# Side-chain swaps in a minibinder against a Lysobacter CdiI protein

The target was a CdiI immunity protein domain-containing protein from an unclassified Lysobacter.

Target sequence: MNDIKYPHMRRELIDDLWALFEPTRAADKFALRSTALEHLIHFLYDDTSLGSDADAAIGWFLRSHAEAEAITVLVKSFDRFFSLYGLEPDSEGYFEPPEWLEVEGNGLLALSLLRDGASKGNGS

Starting binder sequence: MSDREYNLEFLRRNIEYYRSALEELERKFREGGEISDEEYEYLRDMDLDRIAQYTREYEELAAAQ

In silico complex, binder last:
Amino acid sequence: MNDIKYPHMRRELIDDLWALFEPTRAADKFALRSTALEHLIHFLYDDTSLGSDADAAIGWFLRSHAEAEAITVLVKSFDRFFSLYGLEPDSEGYFEPPEWLEVEGNGLLALSLLRDGASKGNGS
Amino acid sequence: MSDREYNLEFLRRNIEYYRSALEELERKFREGGEISDEEYEYLRDMDLDRIAQYTREYEELAAAQ
Repeated sequence: MNDIKYPHMRRELIDDLWALFEPTRAADKFALRSTALEHLIHFLYDDTSLGSDADAAIGWFLRSHAEAEAITVLVKSFDRFFSLYGLEPDSEGYFEPPEWLEVEGNGLLALSLLRDGASKGNGS
Repeated sequence: MSDREYNLEFLRRNIEYYRSALEELERKFREGGEISDEEYEYLRDMDLDRIAQYTREYEELAAAQ
């Protein structure tokens, strides 16, 4: 069932989550993470309404309330993290606090749900 | 605006966004010297791949009328 209206938006979300949360390796973790974070923030908060209302994307590029809830939980953990450390990484230490580990866990869960809902044949 | 037109506009906006991101990366690499050649190539290739992919998808969607 391919009932979502905006499959390109779904793929951008998946790609941004993957780039930030499942890096295979980075020659410089800070530069790669900082860039990936900037792209995901742009998608969540500027390009879409996911940062304020992920339920509105159900049927557009999210397939279920479970996917929307995972994004909402991720956004809430981002909001908490940003309130403590700001929006712009200033050093590798930015990605070390335990609050970042919470963001990572939520991001990986969201990515897992989106990939399962997007493809039977190994999305990517 | 139709779903198709909305998708085309999303693709156009993201092509522009990644082109701007690439320009900023080029400036940081040239001026700052804080990004190694290897890191620059990785990030540049990522932005170029996104631009190329979205450009191709734009062309395909525009032609699929």

All structures and effects on binding described here were predicted by computation, not measured.

## Tyr6His

Predicted binding was reduced by Tyr6His. In the binder's first helix, Tyr6 had rested against the target's Tyr6, Met9 and Trp60. The variant could not be placed reliably, but the smaller, more polar histidine probably covered this hydrophobic patch less well.

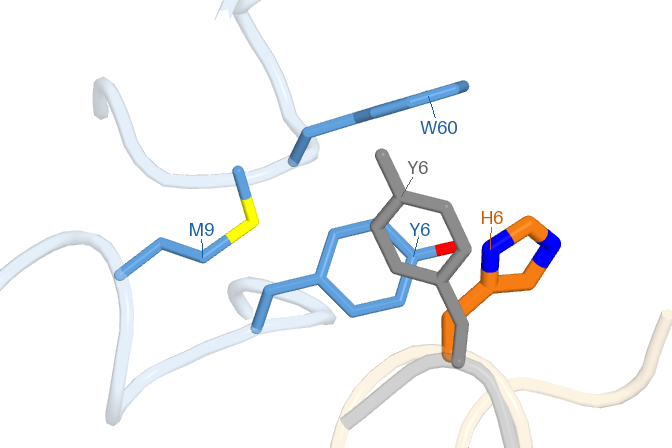
Tyr6His beside the target's Tyr6, Met9 and Trp60, with the old side chain gray, the new one orange and target residues blue. Each close-up shows one of several predicted models, with close polar atoms joined by dashes; a bond that most other predictions lack is treated as absent in the text.

## Tyr17Met

Computed binding went down sharply with Tyr17Met. Further along the first helix, Tyr17 had hydrogen-bonded to the target's His39 and packed against both it and His42. Methionine has neither ring nor hydroxyl, a plausible reason why no dependable complex emerged.

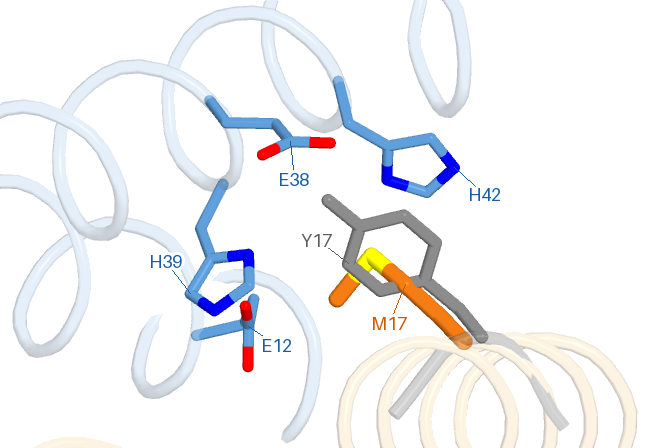
Tyr17Met, overlaid on the parent's pose, with the target's Glu38, His39 and His42.

## Leu43Tyr

Leu43Tyr, in the second helix, reduced predicted binding. The leucine had nestled against the target's Ala31, Leu32 and Thr35. A long aromatic side chain may have been too bulky there, although the variant's placement was uncertain.

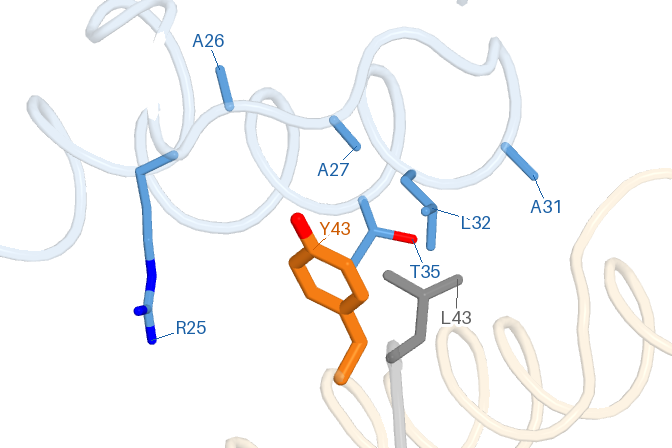
Leu43Tyr near the target's Ala31, Leu32 and Thr35.

## Tyr42Phe

With Tyr42Phe, computed binding went down. The binder's Tyr42 had leaned on the target's Leu32, and the swap removed only its hydroxyl. That group had no identified hydrogen bond to the target and the variant gave no trustworthy pose, so the contacts left the loss unexplained.

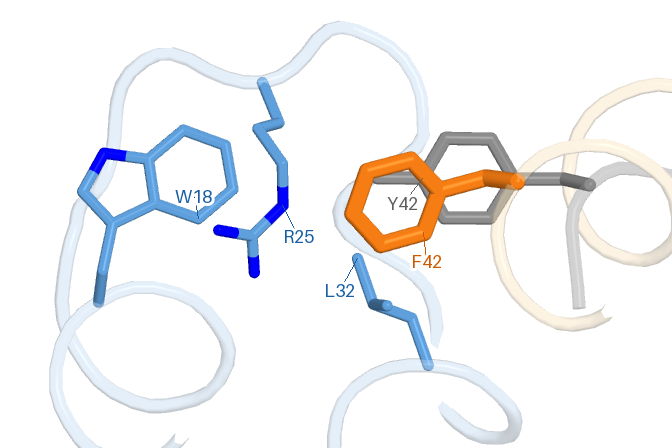
Tyr42Phe with the target's Trp18, Arg25 and Leu32.

## Leu43Phe

Predicted binding was also reduced by Leu43Phe. The ring kept the target's Leu32 and Thr35, gave up Ala31 and reached Ala19 and Ala36, while the binder shifted. New hydrogen bonds joined the binder's Asn14, Tyr17 and Lys28 to the target's His42, Glu38 backbone and Thr35, respectively. However, the binder's Asp3 lost hold of the target's Lys5 and Tyr6, suggesting that accommodating the ring cost contacts far away.

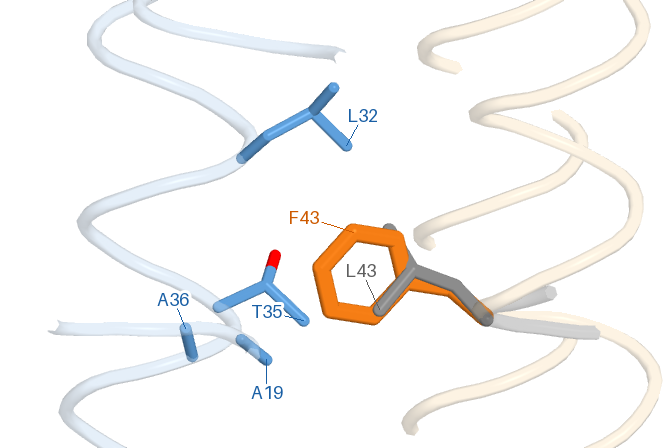
Leu43Phe, with the old binder overlaid on the new pose, among the target's Ala19, Leu32, Thr35 and Ala36.

## Tyr17Trp

Tyr17Trp greatly reduced predicted binding and left the binder's position unresolved. Tryptophan is aromatic and can donate a hydrogen bond, but its broader ring and differently placed donor presumably could not reproduce tyrosine's fit against the target's His39 and His42.

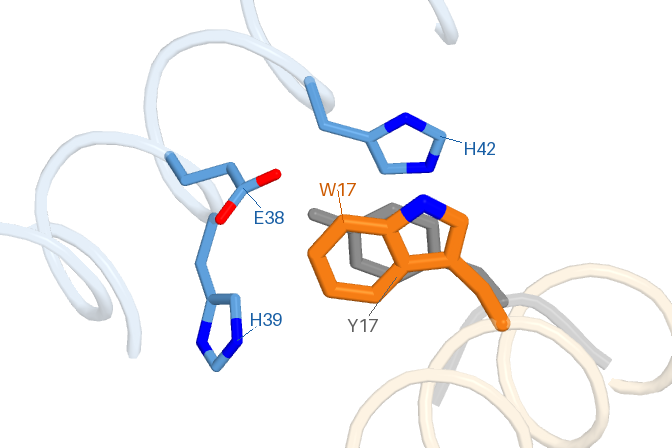
Tyr17Trp beside the target's Glu38, His39 and His42.

## Phe10Asn

Computed binding went down steeply with Phe10Asn. From the first helix, Phe10 had lain among the target's His8, Met9, Glu12, Phe43 and Asp47. No credible arrangement was found for the variant, whose small amide likely could not replace the ring's nonpolar surface.

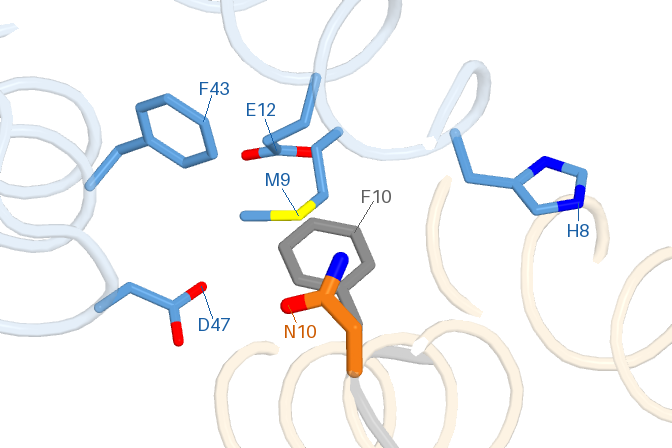
Phe10Asn, overlaid on the parent's pose, with the target's His8, Met9, Glu12, Phe43 and Asp47.

## Asn7Thr

Predicted binding was greatly improved by Asn7Thr. In the first helix, Asn7 had touched the target's Tyr6 and His8. Threonine retained only His8, and the binder's Phe10 lost contact with the target's Asp47. These contacts did not explain the gain, though a compact, less polar side chain may have sat more easily beside the histidine. This variant became the parent sequence.

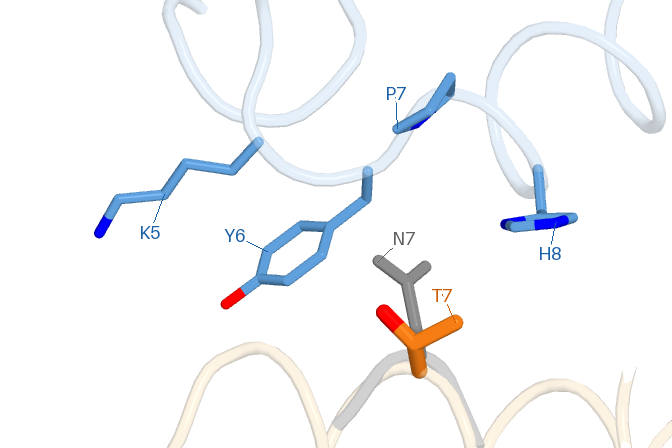
Asn7Thr beside the target's Lys5, Tyr6, Pro7 and His8.

## Tyr6Gln

Tyr6Gln sent computed binding far below that of the new parent sequence, with no reliable pose. Like histidine earlier, glutamine probably made a poor substitute for the large ring that had met the target's Tyr6, Met9 and Trp60.

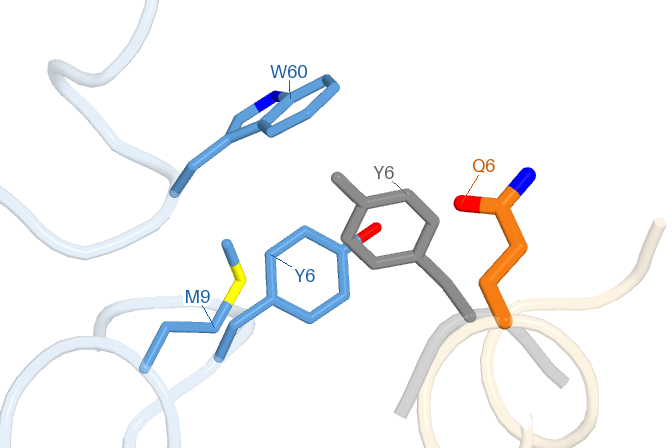
Tyr6Gln, overlaid on the parent's pose, with the target's Tyr6, Met9 and Trp60.

## Asp3Ser

Predicted binding was strongly reduced by Asp3Ser. Near the binder's N-terminus, Asp3 had packed against and hydrogen-bonded to the target's Tyr6. Serine merely grazed that residue and Lys5, perhaps being too short to keep the bond. The binder's Phe10 regained the target's Asp47, while its Tyr54 stopped packing against the target's Glu12.

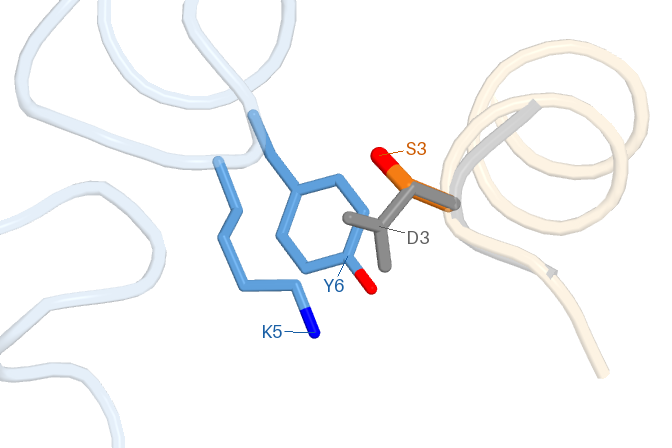
Asp3Ser with the target's Lys5 and Tyr6.

## Leu43Phe on the Thr7 background

In the parent sequence carrying Thr7, Leu43Phe greatly reduced predicted binding. This time no convincing pose replaced the leucine's fit against the target's Ala31, Leu32 and Thr35. Together with the earlier aromatic swaps, this suggested limited room at the site.

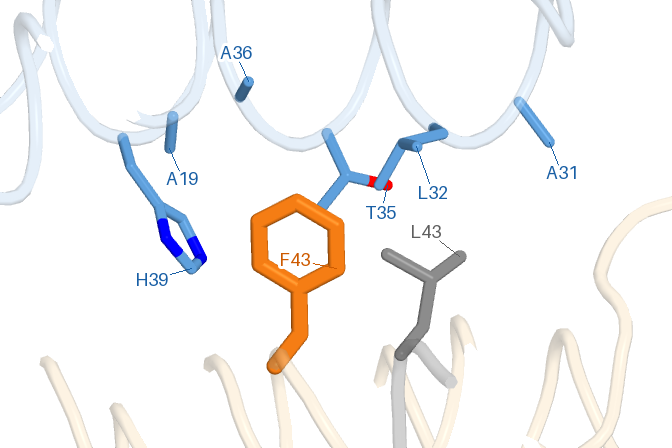
Leu43Phe near the target's Ala31, Leu32, Thr35 and Ala36.

## Tyr17Glu

Computed binding went down heavily with Tyr17Glu, and the complex was poorly defined. Glutamate can hydrogen-bond to histidine, but offers no ring to lay against the target's His39 and His42. The results for methionine, tryptophan and glutamate all pointed to a need for tyrosine's particular shape and hydroxyl.

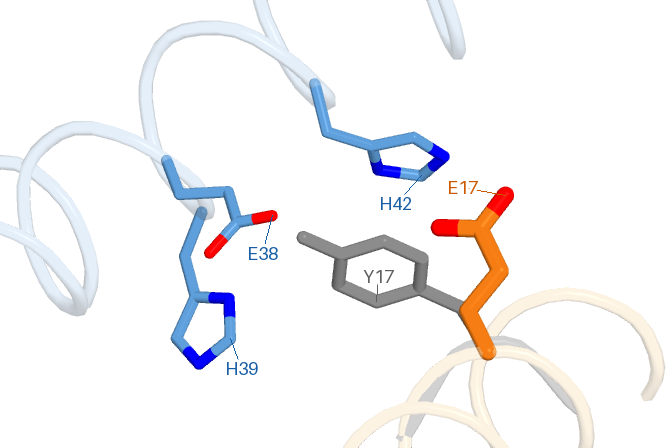
Tyr17Glu, overlaid on the parent's pose, with the target's Glu38, His39 and His42.

## Arg50Gln

A large reduction in predicted binding followed Arg50Gln. From the second helix, Arg50 had formed salt bridges with the target's Glu12 and Asp16, whereas glutamine only hydrogen-bonded to Glu12. The binder's Glu39 and Tyr54 also lost packing against the target's Lys29 and Glu12, respectively. This acidic patch appeared to need a positive charge.

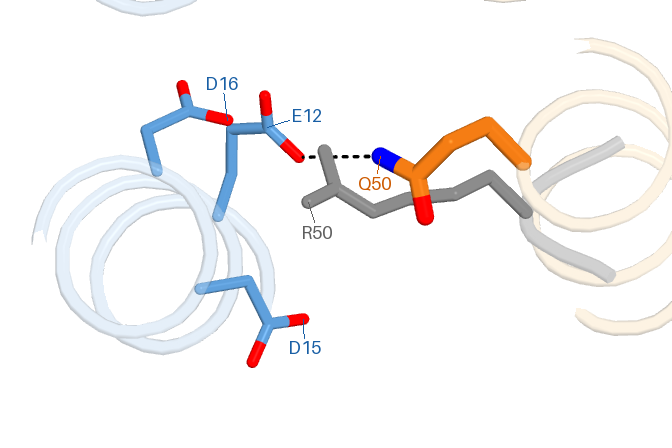
Arg50Gln facing the target's Glu12, Asp15 and Asp16.

## Glu39Gln

Glu39Gln made computed binding go down markedly. In the second helix, Glu39 had lain against the target's Lys29, Ala31 and Leu32. Glutamine instead touched the target's Asp28 and hydrogen-bonded to its backbone, while the binder's Asp47 gained a hydrogen bond to the target's His39. These bonds apparently did not offset the lost packing, or perhaps the lost negative charge near Lys29.

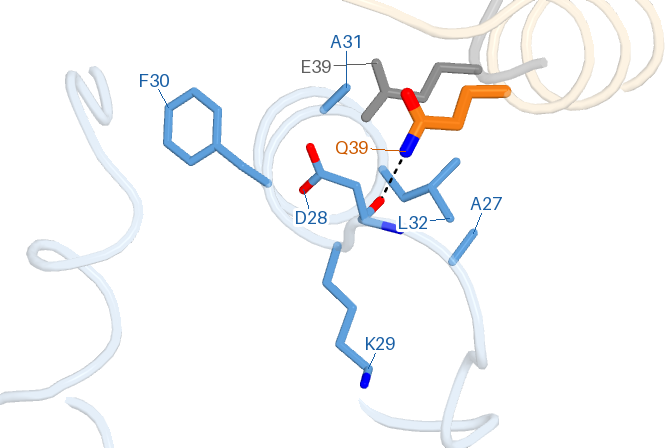
Glu39Gln with the target's Asp28, Lys29, Ala31 and Leu32.

## Phe10Lys

Predicted binding was much reduced by Phe10Lys, and the binder could not be positioned with confidence. The parent's ring had contacted the target's His8, Met9, Glu12 and Phe43. Despite the nearby acids, lysine, like asparagine, seemed unable to stand in for that broad hydrophobic surface.

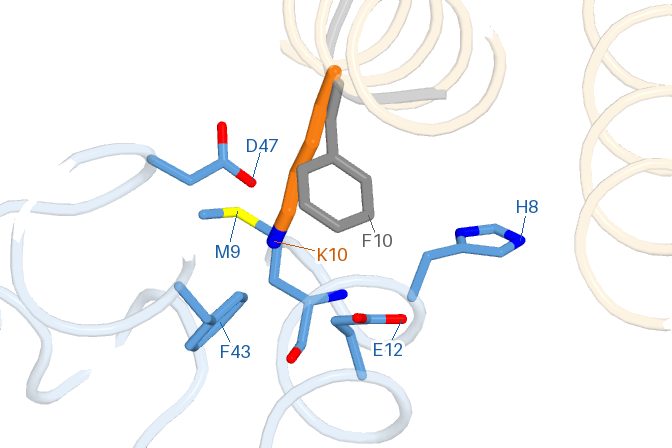
Phe10Lys, overlaid on the parent's pose, with the target's His8, Met9, Glu12, Phe43 and Asp47.

## Asp47His

Computed binding went up with Asp47His. The binder's Asp47, in the second helix, had only brushed the target's His39. Histidine both packed against that residue and hydrogen-bonded to it, which probably accounted for the gain. The swap was carried forward.

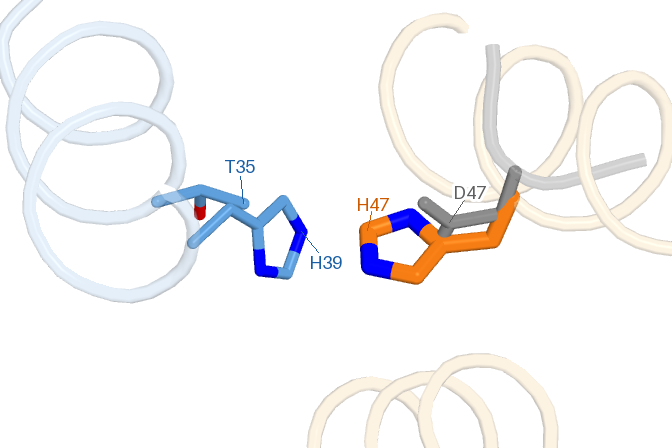
Asp47His beside the target's Thr35 and His39.

## Asn7Thr + Asp47His

The best design carried Asn7Thr + Asp47His. Its predicted binding was greatly improved over the start, and its interface was modelled with confidence.

Final binder sequence: MSDREYTLEFLRRNIEYYRSALEELERKFREGGEISDEEYEYLRDMHLDRIAQYTREYEELAAAQ

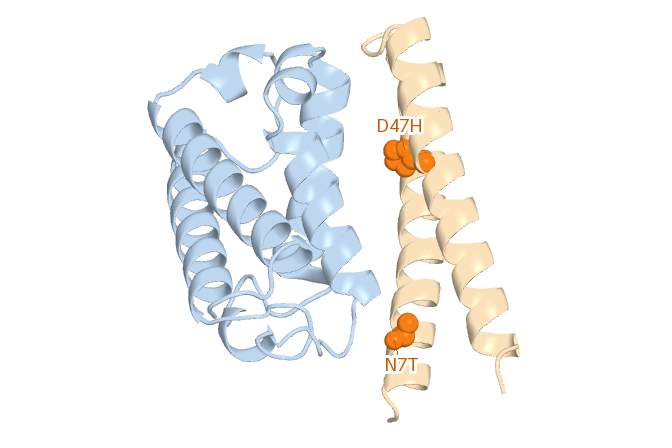
The final complex, with the target pale blue, the binder pale orange and the side chains changed by Asn7Thr + Asp47His as orange spheres.

## What the target wants from a binder

On the binder's first helix, the predictions favored Tyr6 against the target's Tyr6, Met9 and Trp60, Phe10 against its Met9 and Phe43, and Tyr17 against its His39 and His42. They also favored Asp3 as a hydrogen-bond partner for the target's Tyr6, and threonine over asparagine at position 7, although Thr7 made no clear contact in the final model.

On the second helix, they favored Glu39, Tyr42 and a compact hydrophobic Leu43 around the target's Leu32, His47 against its His39, and a positive Arg50 at its Glu12 and Asp16. Other polar contacts persisted but were never tested: the binder's Arg13 and Asn14 with the target's Asp47, its Tyr18 and Tyr54 with Glu12, and its Glu57 with Arg11.

The predictions argued against replacing the aromatic residues at binder positions 6, 10 and 17, enlarging Leu43 to a ring, removing the Tyr42 hydroxyl, or neutralizing Asp3, Glu39 or Arg50. They did not reward new hydrogen bonds that came at the expense of established packing.